Side-chain changes in a nanobody designed against a salmon louse isochorismatase domain protein

Target sequence: MSSLTRVSRIYPKNVLLLLCDMQEKFRPTISYFPQVIANTKKLMEVASILKIPMVATEQYPKGLGPTVEELDLHKFEIKPQEKTQFSMLTQDIVKSVEKKESLILCGIEAHACILHTVFDLVEMQKEVFIPVDCVSSRSLVERKLAFKRLESFPNVHLTTVETLVLEFLKSSAHPDFKACQRFISLPSEDSDIINIL

Starting nanobody sequence: QVQLQESGGGLVQAGGSLRLSCAASGNILSTNAMGWYRQAPGKEREFVAAIWLSGFTVYADSVKGRFTISRDNAKNTVYLQMNSLKPEDTAVYYCASLSGKYWGQGTQVTVSS

Predicted complex (target, then binder):
């Protein structure tokens, strides 16, 4: 019998940030993509300050284009890995994932590449954190039903950028508090989350 | 107790083949992605191959095209078919869950030239 009082804490030294397929050609089809991009960029800036490693994938970039300019992968020295499979777990990403207890998963689409990546991570018994303000799909129905399915896994945790940042810092006395706080001083961009949870 | 048990190791000449088996207990295979790792004397343990419940597989570059990981859910067993063996493949081979929670005791594979 599992205990519902177990706390799944997240720590910067034990986490890998996964950026899934946030590519230029998806701009016209993904609901709330500009808001999701902006929120993901906030999280990436905090991750950089806290030395959290980040990896990215691009689905068939010859046809779907590169990762959106706003994420500025070059600034963070991220070289995206190309894939044609839905799941992000290429050989190189598996190696990085094995070393970490927790994964934060951002990107698109909630019901496709995100969902399949989560299946693979659950089979590796990883703790998975999904900031819902960094994840979307082409439709709100697909986004909502994907979140509902993901929530059913005991080791998958729906959260937000602001919540994750505060969990990393734990205290206003944290040496990086001021640097990180500026990225969450204003509310995250609204992507209609209240209506799809 | 022993929850993963490897078998099928041994001595083989370069160019030969071996098939390793990993018998699992309980629901380990039905709930975990599984893998093979190896450790040569004086070296760190390295990843060899992995398989998920869907049948998705990943291989280390050093074995790609020569080794094949598979699973038989009815027999609760994971296999590693090793073809075109090289002396560099000499190591103790371990079956494990990709969570890192379950590890076998290891089976020795020795490839002579």
């Amino acid at each position: 019998m599992s205990s519902l009082t177990r706390v799944s804490r997240i720590y910067p030294k034990n986490v890998l940030l996964l950026l899934c397929d946030m590519q230029e050609k998806f701009r016209p089809t993904i609901s709330y993509f500009p808001q999701v991009i902006a929120n993901t960029k906030k999280l990436m800036e905090v991750a950089s300050i806290l030395k959290i490693p980040m990896v990215a994938t691009e689905q068939y970039p010859k046809g779907l284009g590169p990762t959106v300019e706003e994420l500025d992968l070059h600034k963070f020295e991220i070289k995206p890995q190309e894939k044609t499979q839905f799941s992000m777990l290429t050989q190189d990403i598996v190696k990085s994932v094995e070393k970490k207890e927790s994964l934060i998963l951002c990107g698109i689409e909630a019901h496709a590449c995100i969902l399949h990546t989560v299946f693979d991570l659950v089979e590796m018994q990883k703790e998975v954190f999904i900031p819902v303000d960094c994840v979307s799909s082409r439709s709100l129905v697909e986004r909502k039903l994907a979140f509902k399915r993901l929530e059913s896994f005991p080791n998958v945790h729906l959260t937000t950028v602001e919540t994750l940042v505060l969990e990393f810092l734990k205290s206003s006395a944290h040496p990086d508090f001021k640097a990180c706080q500026r990225f969450i001083s204003l509310p995250s961009e609204d992507s209609d989350i209240i209506n799809i949870l | 107790q022993v929850q993963l048990q490897e078998s099928g190791g041994g001595l083989v000449q370069a160019g030969g083949s071996l098939r390793l088996s990993c018998a699992a207990s309980g629901n380990i295979l039905s709930t975990n992605a599984m893998g093979w790792y190896r450790q040569a004397p004086g070296k760190e343990r390295e990843f060899v191959a992995a398989i998920w419940l869907s049948g998705f597989t990943v291989y280390a570059d050093s074995v790609k095209g020569r080794f094949t990981i598979s699973r038989d859910n009815a027999k609760n067993t994971v296999y590693l078919q090793m073809n075109s063996l090289k002396p560099e493949d000499t190591a103790v081979y371990y079956c494990a869950s990709l969570s890192g929670k379950y590890w076998g005791q290891g089976t020795q594979v020795t490839v002579s030239s």

The target was mitochondrial isochorismatase domain-containing protein 2 from Lepeophtheirus salmonis. Its site combined helical residues (Gln91, Val94, Glu98, Asp120, Glu123, Met124) with loop residues (Gln85, Leu89, Gln125), mixing hydrophobic side chains with acids and amides. The nanobody, numbered sequentially along its chain, met it with all three CDRs and with framework Tyr37, which hydrogen-bonded to the target's Glu98.

All structures and effects described here were computed, and none was measured. Every change was made in the nanobody, and each mutant was compared with the reference, meaning the best design up to that point.

Trp52Glu replaced a CDR2 residue that lay against the target's Leu89, Val94, Asp120, Glu123 and Met124 and hydrogen-bonded to the Asp120 backbone. Built from the starting design, this mutant was predicted to be by far the weaker binder. It could not be placed reliably on the target. Glutamate probably gave up hydrophobic burial while bringing negative charge close to the target's acids.

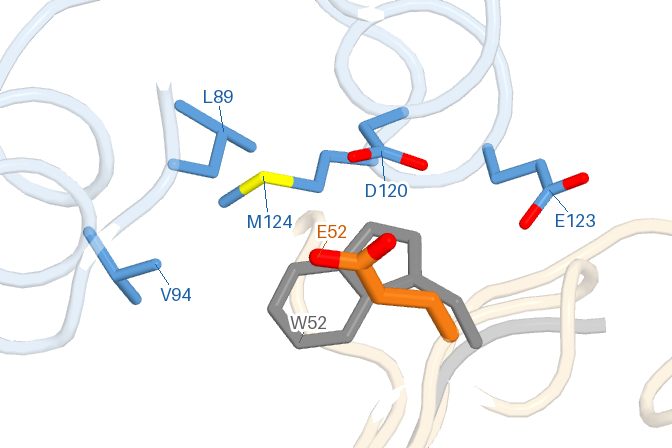
Trp52Glu laid onto the reference pose, with the old side chain gray, the new one orange, and target Leu89, Val94, Asp120, Glu123 and Met124 blue. Only one of the repeated predictions is pictured each time, with dashes for its possible hydrogen bonds; the text goes by what most predictions agree on, which may be fewer bonds.

Trp52Tyr and Phe56Tyr together changed that tryptophan and a CDR2 ring that rested on the target's Gln85 and Leu89. After these changes, the nanobody was expected to bind much more loosely. No dependable pose emerged. Keeping both positions aromatic was not enough, though the pairing hid which change mattered.

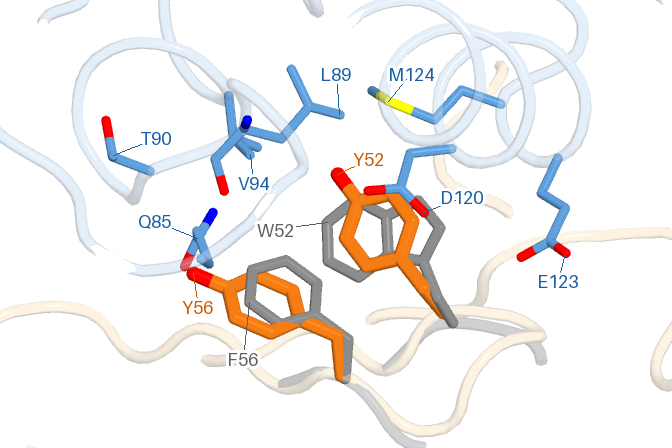
Trp52Tyr and Phe56Tyr laid onto the reference pose, near target Gln85, Leu89, Val94, Asp120 and Met124.

Trp52Phe was paired with Leu53Pro, at a CDR2 residue that touched the target's Glu123 and hydrogen-bonded to it through the backbone. The modeled complex suggested that the pair loosened binding. Phe52 kept Asp120, Glu123 and Met124 but no longer reached Leu89 or Val94, and both positions lost their hydrogen bonds, as one might expect without an indole NH or, in proline, a backbone NH. The nanobody's Phe56 also left Gln85, while its Tyr59 gained a backbone hydrogen bond to Gln91.

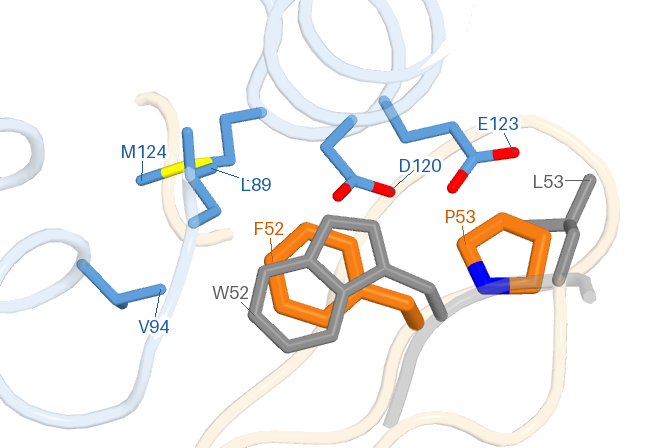
Trp52Phe and Leu53Pro beside target Leu89, Val94, Asp120, Glu123 and Met124.

Ser30Arg and Phe56Ser changed a CDR1 residue with no steady target contact and the ring lying on the target's Gln85 and Leu89. This mutant was predicted to be the stronger binder, and it became the reference, carrying both changes forward. Neither Arg30 nor Ser56 touched the target consistently, so the contacts did not explain the gain, and neither change could be credited alone.

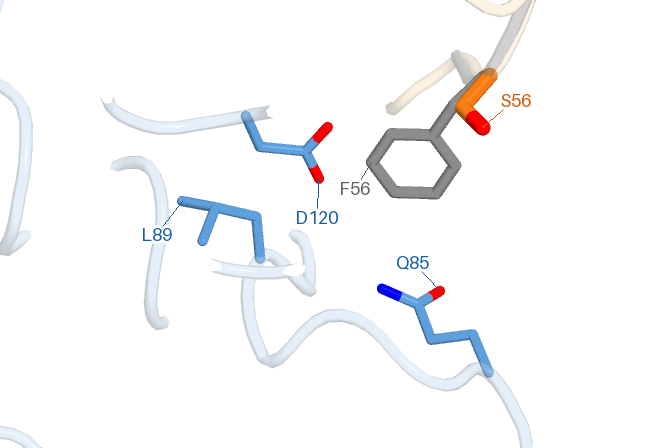
Phe56Ser near target Gln85, Leu89 and Asp120.

Trp52Pro and Leu53Tyr altered the neighboring CDR2 residues that both contacted the target's Glu123. With them, predicted binding was much looser. The complex had no trustworthy arrangement. Proline could not plausibly cover the tryptophan's surface and may have bent the loop, while the tyrosine's own effect remained unknown.

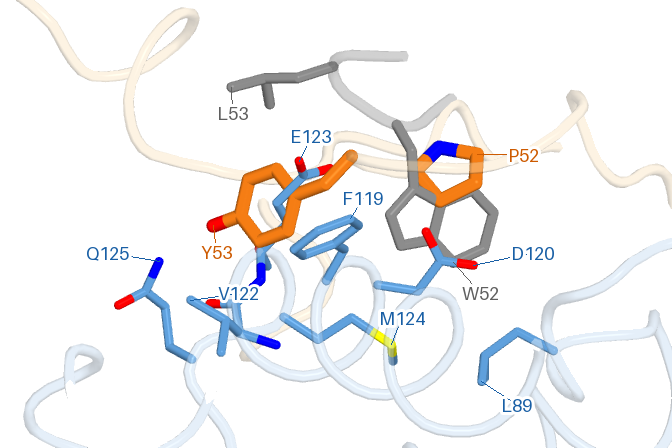
Trp52Pro and Leu53Tyr laid onto the reference pose, near target Leu89, Phe119, Asp120, Glu123 and Met124.

Ser99Tyr enlarged a CDR3 residue that sat against the target's Gln125. The model suggested that this greatly loosened binding. Tyr99 lay on the target's Lys126 instead, and the nanobody's Asp61 gained a hydrogen bond to Gln91, but its Tyr37 stopped packing against the target's Glu98. The ring may have been too bulky for the serine's place, shifting the whole nanobody.

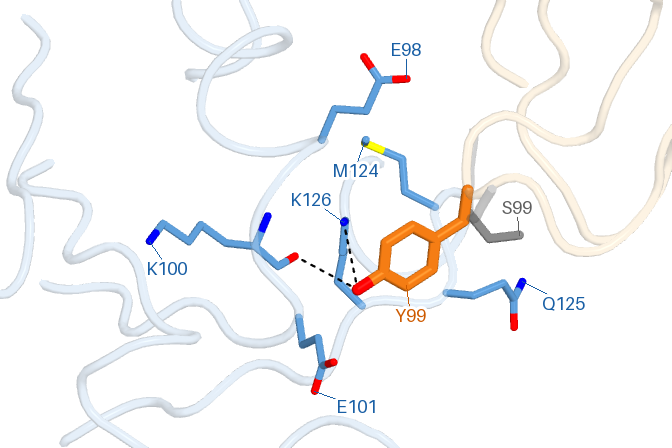
Ser99Tyr among target Glu98, Met124, Gln125 and Lys126.

Asn32His changed a CDR1 residue touching the target's Gln125, while Trp52Ser shrank the broadly contacting tryptophan. The resulting mutant was predicted to bind far more weakly than the reference. Its position on the target was uncertain. Serine would leave the hydrophobic surface largely uncovered, a sufficient likely cause, so little could be inferred about the histidine.

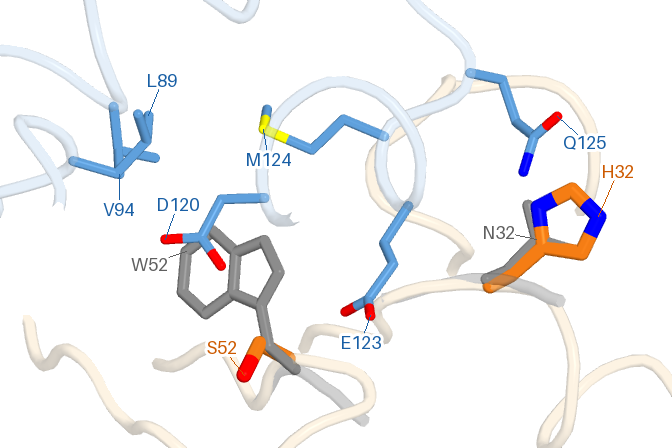
Trp52Ser and Asn32His laid onto the reference pose, near target Leu89, Val94, Asp120, Glu123, Met124 and Gln125.

Asn32His was also combined with Leu98Arg, at a CDR3 residue that rested on the target's Met124. After these changes, the nanobody was expected to hold the target much more loosely. No convincing pose was found. A charged group may have been a poor partner for methionine, even with the target's Glu98 nearby, but the histidine could also have contributed.

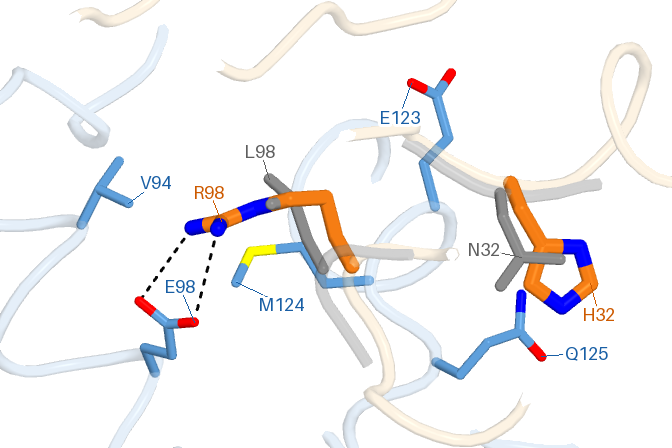
Leu98Arg and Asn32His near target Val94, Glu98, Glu123, Met124 and Gln125.

Trp52Phe alone put a smaller ring where the tryptophan had spanned the target's two helices and Leu89. The modeled complex indicated looser binding. Phe52 touched all the same target residues but lacked the hydrogen bond to the Asp120 backbone. This pointed to the indole NH, perhaps along with the larger ring surface, as the tryptophan's advantage.

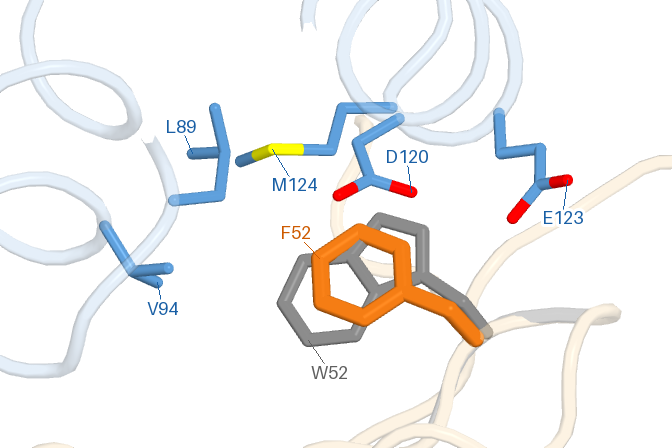
Trp52Phe against target Leu89, Val94, Asp120, Glu123 and Met124.

Tyr59His and Leu98His changed a CDR2 residue that only grazed the target's Gln91 and the leucine on its Met124. This mutant was predicted to be much the weaker binder. His59 remained marginal. His98 kept Met124 and both touched and hydrogen-bonded to the target's Glu98, while the nanobody's Tyr37 lost its hydrogen bond and packing there. The histidine seemed to have displaced a better partner, although the two changes were not separated.

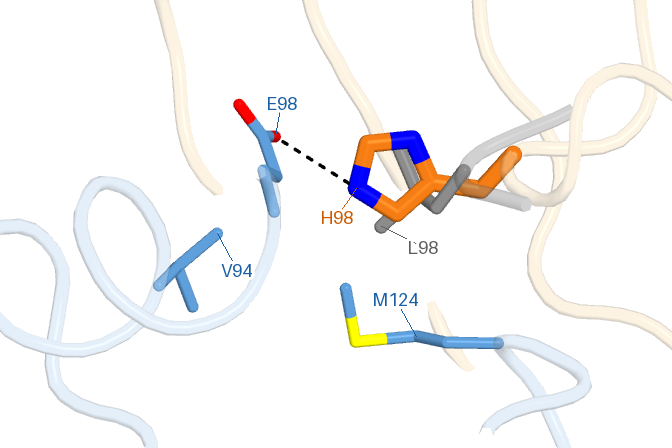
Leu98His beside target Val94, Glu98 and Met124.

Leu53Phe and Tyr59Gln altered the residue on the target's Glu123 and the one at the fringe of its Gln91. After the pair, computed binding was looser. Phe53 kept the backbone hydrogen bond and packing, Gln59 still only brushed Gln91, and framework Phe47 gained contact with the target's Val94 and Lys95. These contacts offered no explanation for the decline.

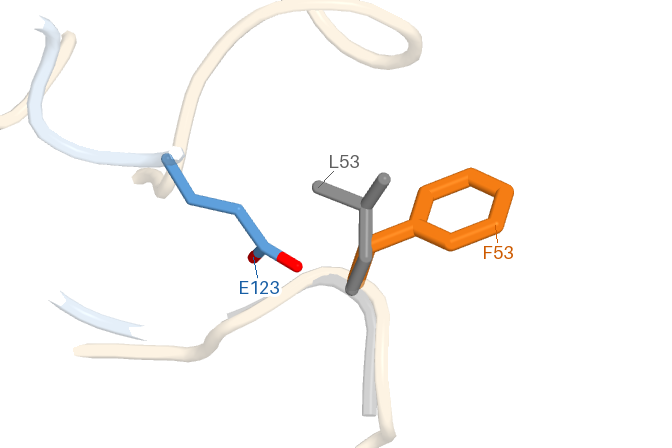
Leu53Phe beside target Glu123.

Trp52Tyr alone offered a phenol in place of the indole that had bonded to the target's Asp120 backbone. The model suggested that binding loosened greatly. Unlike the phenylalanine mutant, this one had no reliable pose. The hydroxyl may have lacked room or a partner in the hydrophobic patch, and this change could have sufficed to explain the earlier double tyrosine result.

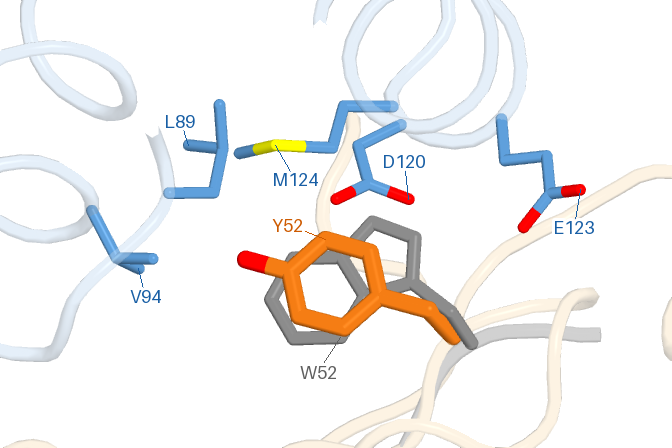
Trp52Tyr laid onto the reference pose, near target Leu89, Val94, Asp120, Glu123 and Met124.

Leu98Gly removed the side chain lying on the target's Met124. Made from the reference, it was predicted to be a far weaker binder. No well-defined complex resulted. Glycine presumably left a gap over the methionine and made the short CDR3 more flexible.

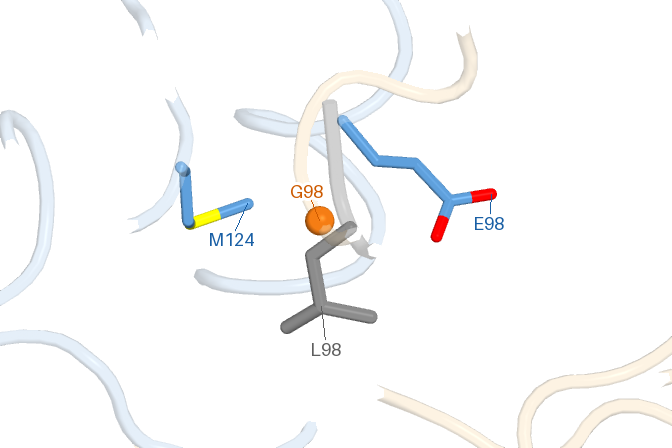
Leu98Gly laid onto the reference pose, near target Glu98 and Met124.

Leu98Ile exchanged the same Met124-contacting leucine for its isomer. After this change, the nanobody was expected to bind more loosely. Ile98 still touched Met124, but the nanobody's Tyr37 no longer packed against the target's Glu98. Branching nearer the backbone may have disturbed that neighboring contact, suggesting that shape mattered here as well as hydrophobicity.

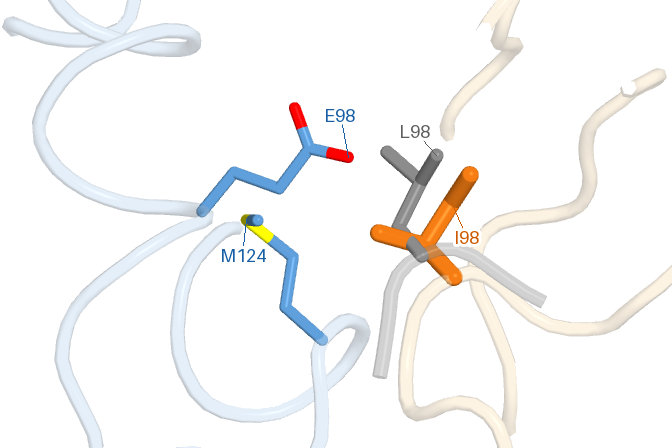
Leu98Ile beside target Glu98 and Met124.

Ser56Arg lengthened a CDR2 residue that had no steady contact with the target. The modeled complex suggested tighter binding, and the mutant became the reference. Arg56 formed a salt bridge with the target's Asp120, hydrogen-bonded to Gln85 and the Leu89 backbone, and lay along Leu89. The nanobody's Asp61 also gained backbone and side-chain hydrogen bonds to Gln91. Arginine probably suited this spot because its aliphatic stem could cover the leucine while its charged tip reached the acid and nearby hydrogen-bond acceptors.

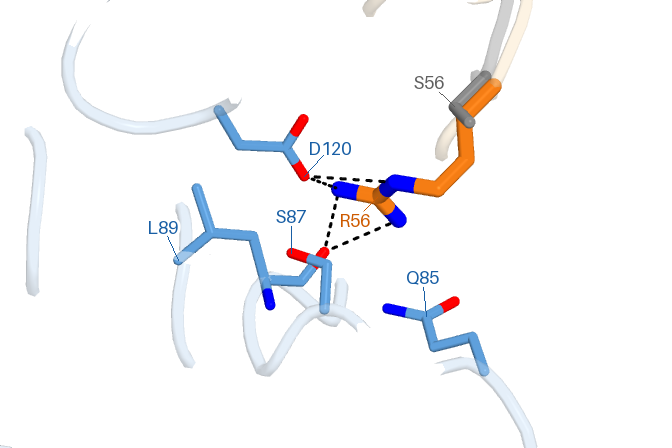
Ser56Arg among target Gln85, Ser87, Leu89 and Asp120.

That mutant was the best design overall, differing from the start by Ser30Arg and Phe56Arg. Its interface was modeled with confidence, and its predicted binding was far better than that of the starting nanobody.

Final nanobody sequence: QVQLQESGGGLVQAGGSLRLSCAASGNILRTNAMGWYRQAPGKEREFVAAIWLSGRTVYADSVKGRFTISRDNAKNTVYLQMNSLKPEDTAVYYCASLSGKYWGQGTQVTVSS

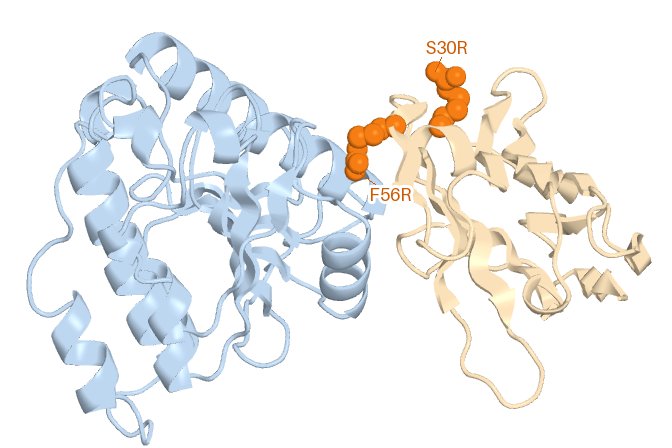
The whole final complex, with the target pale blue, the nanobody pale orange, and the side chains that differ from the start as orange spheres.

The predictions favored an interface built around the nanobody's Trp52, covering the target's Leu89, Val94 and Met124 and hydrogen-bonding to the Asp120 backbone. Phenylalanine was an inferior substitute, and every other replacement came with loss of a reliable pose. At nanobody position 56 they favored a long, positively charged side chain that could reach the target's Asp120 and Gln85. In CDR3 they favored leucine at 98, against Met124, and the small serine over tyrosine at 99, beside Gln125. Arg30 was retained, but its own contribution was never isolated.

Around this core, the favored design kept hydrogen bonds from nanobody Thr31 and Asn32 to the target's Gln125, and from the backbones of Ala33 and Leu53 to its Glu123. Val58 and Asp61 met the target's Gln91, Phe47 its Lys95, and Tyr37 its Glu98. The predictions argued against shrinking or adding charge to position 52, and probably against proline at 53. They also argued against CDR3 changes that disturb Tyr37, since every mutant seen to lose that residue's packing on the target's Glu98 was predicted to bind more weakly, even when it gained contacts elsewhere.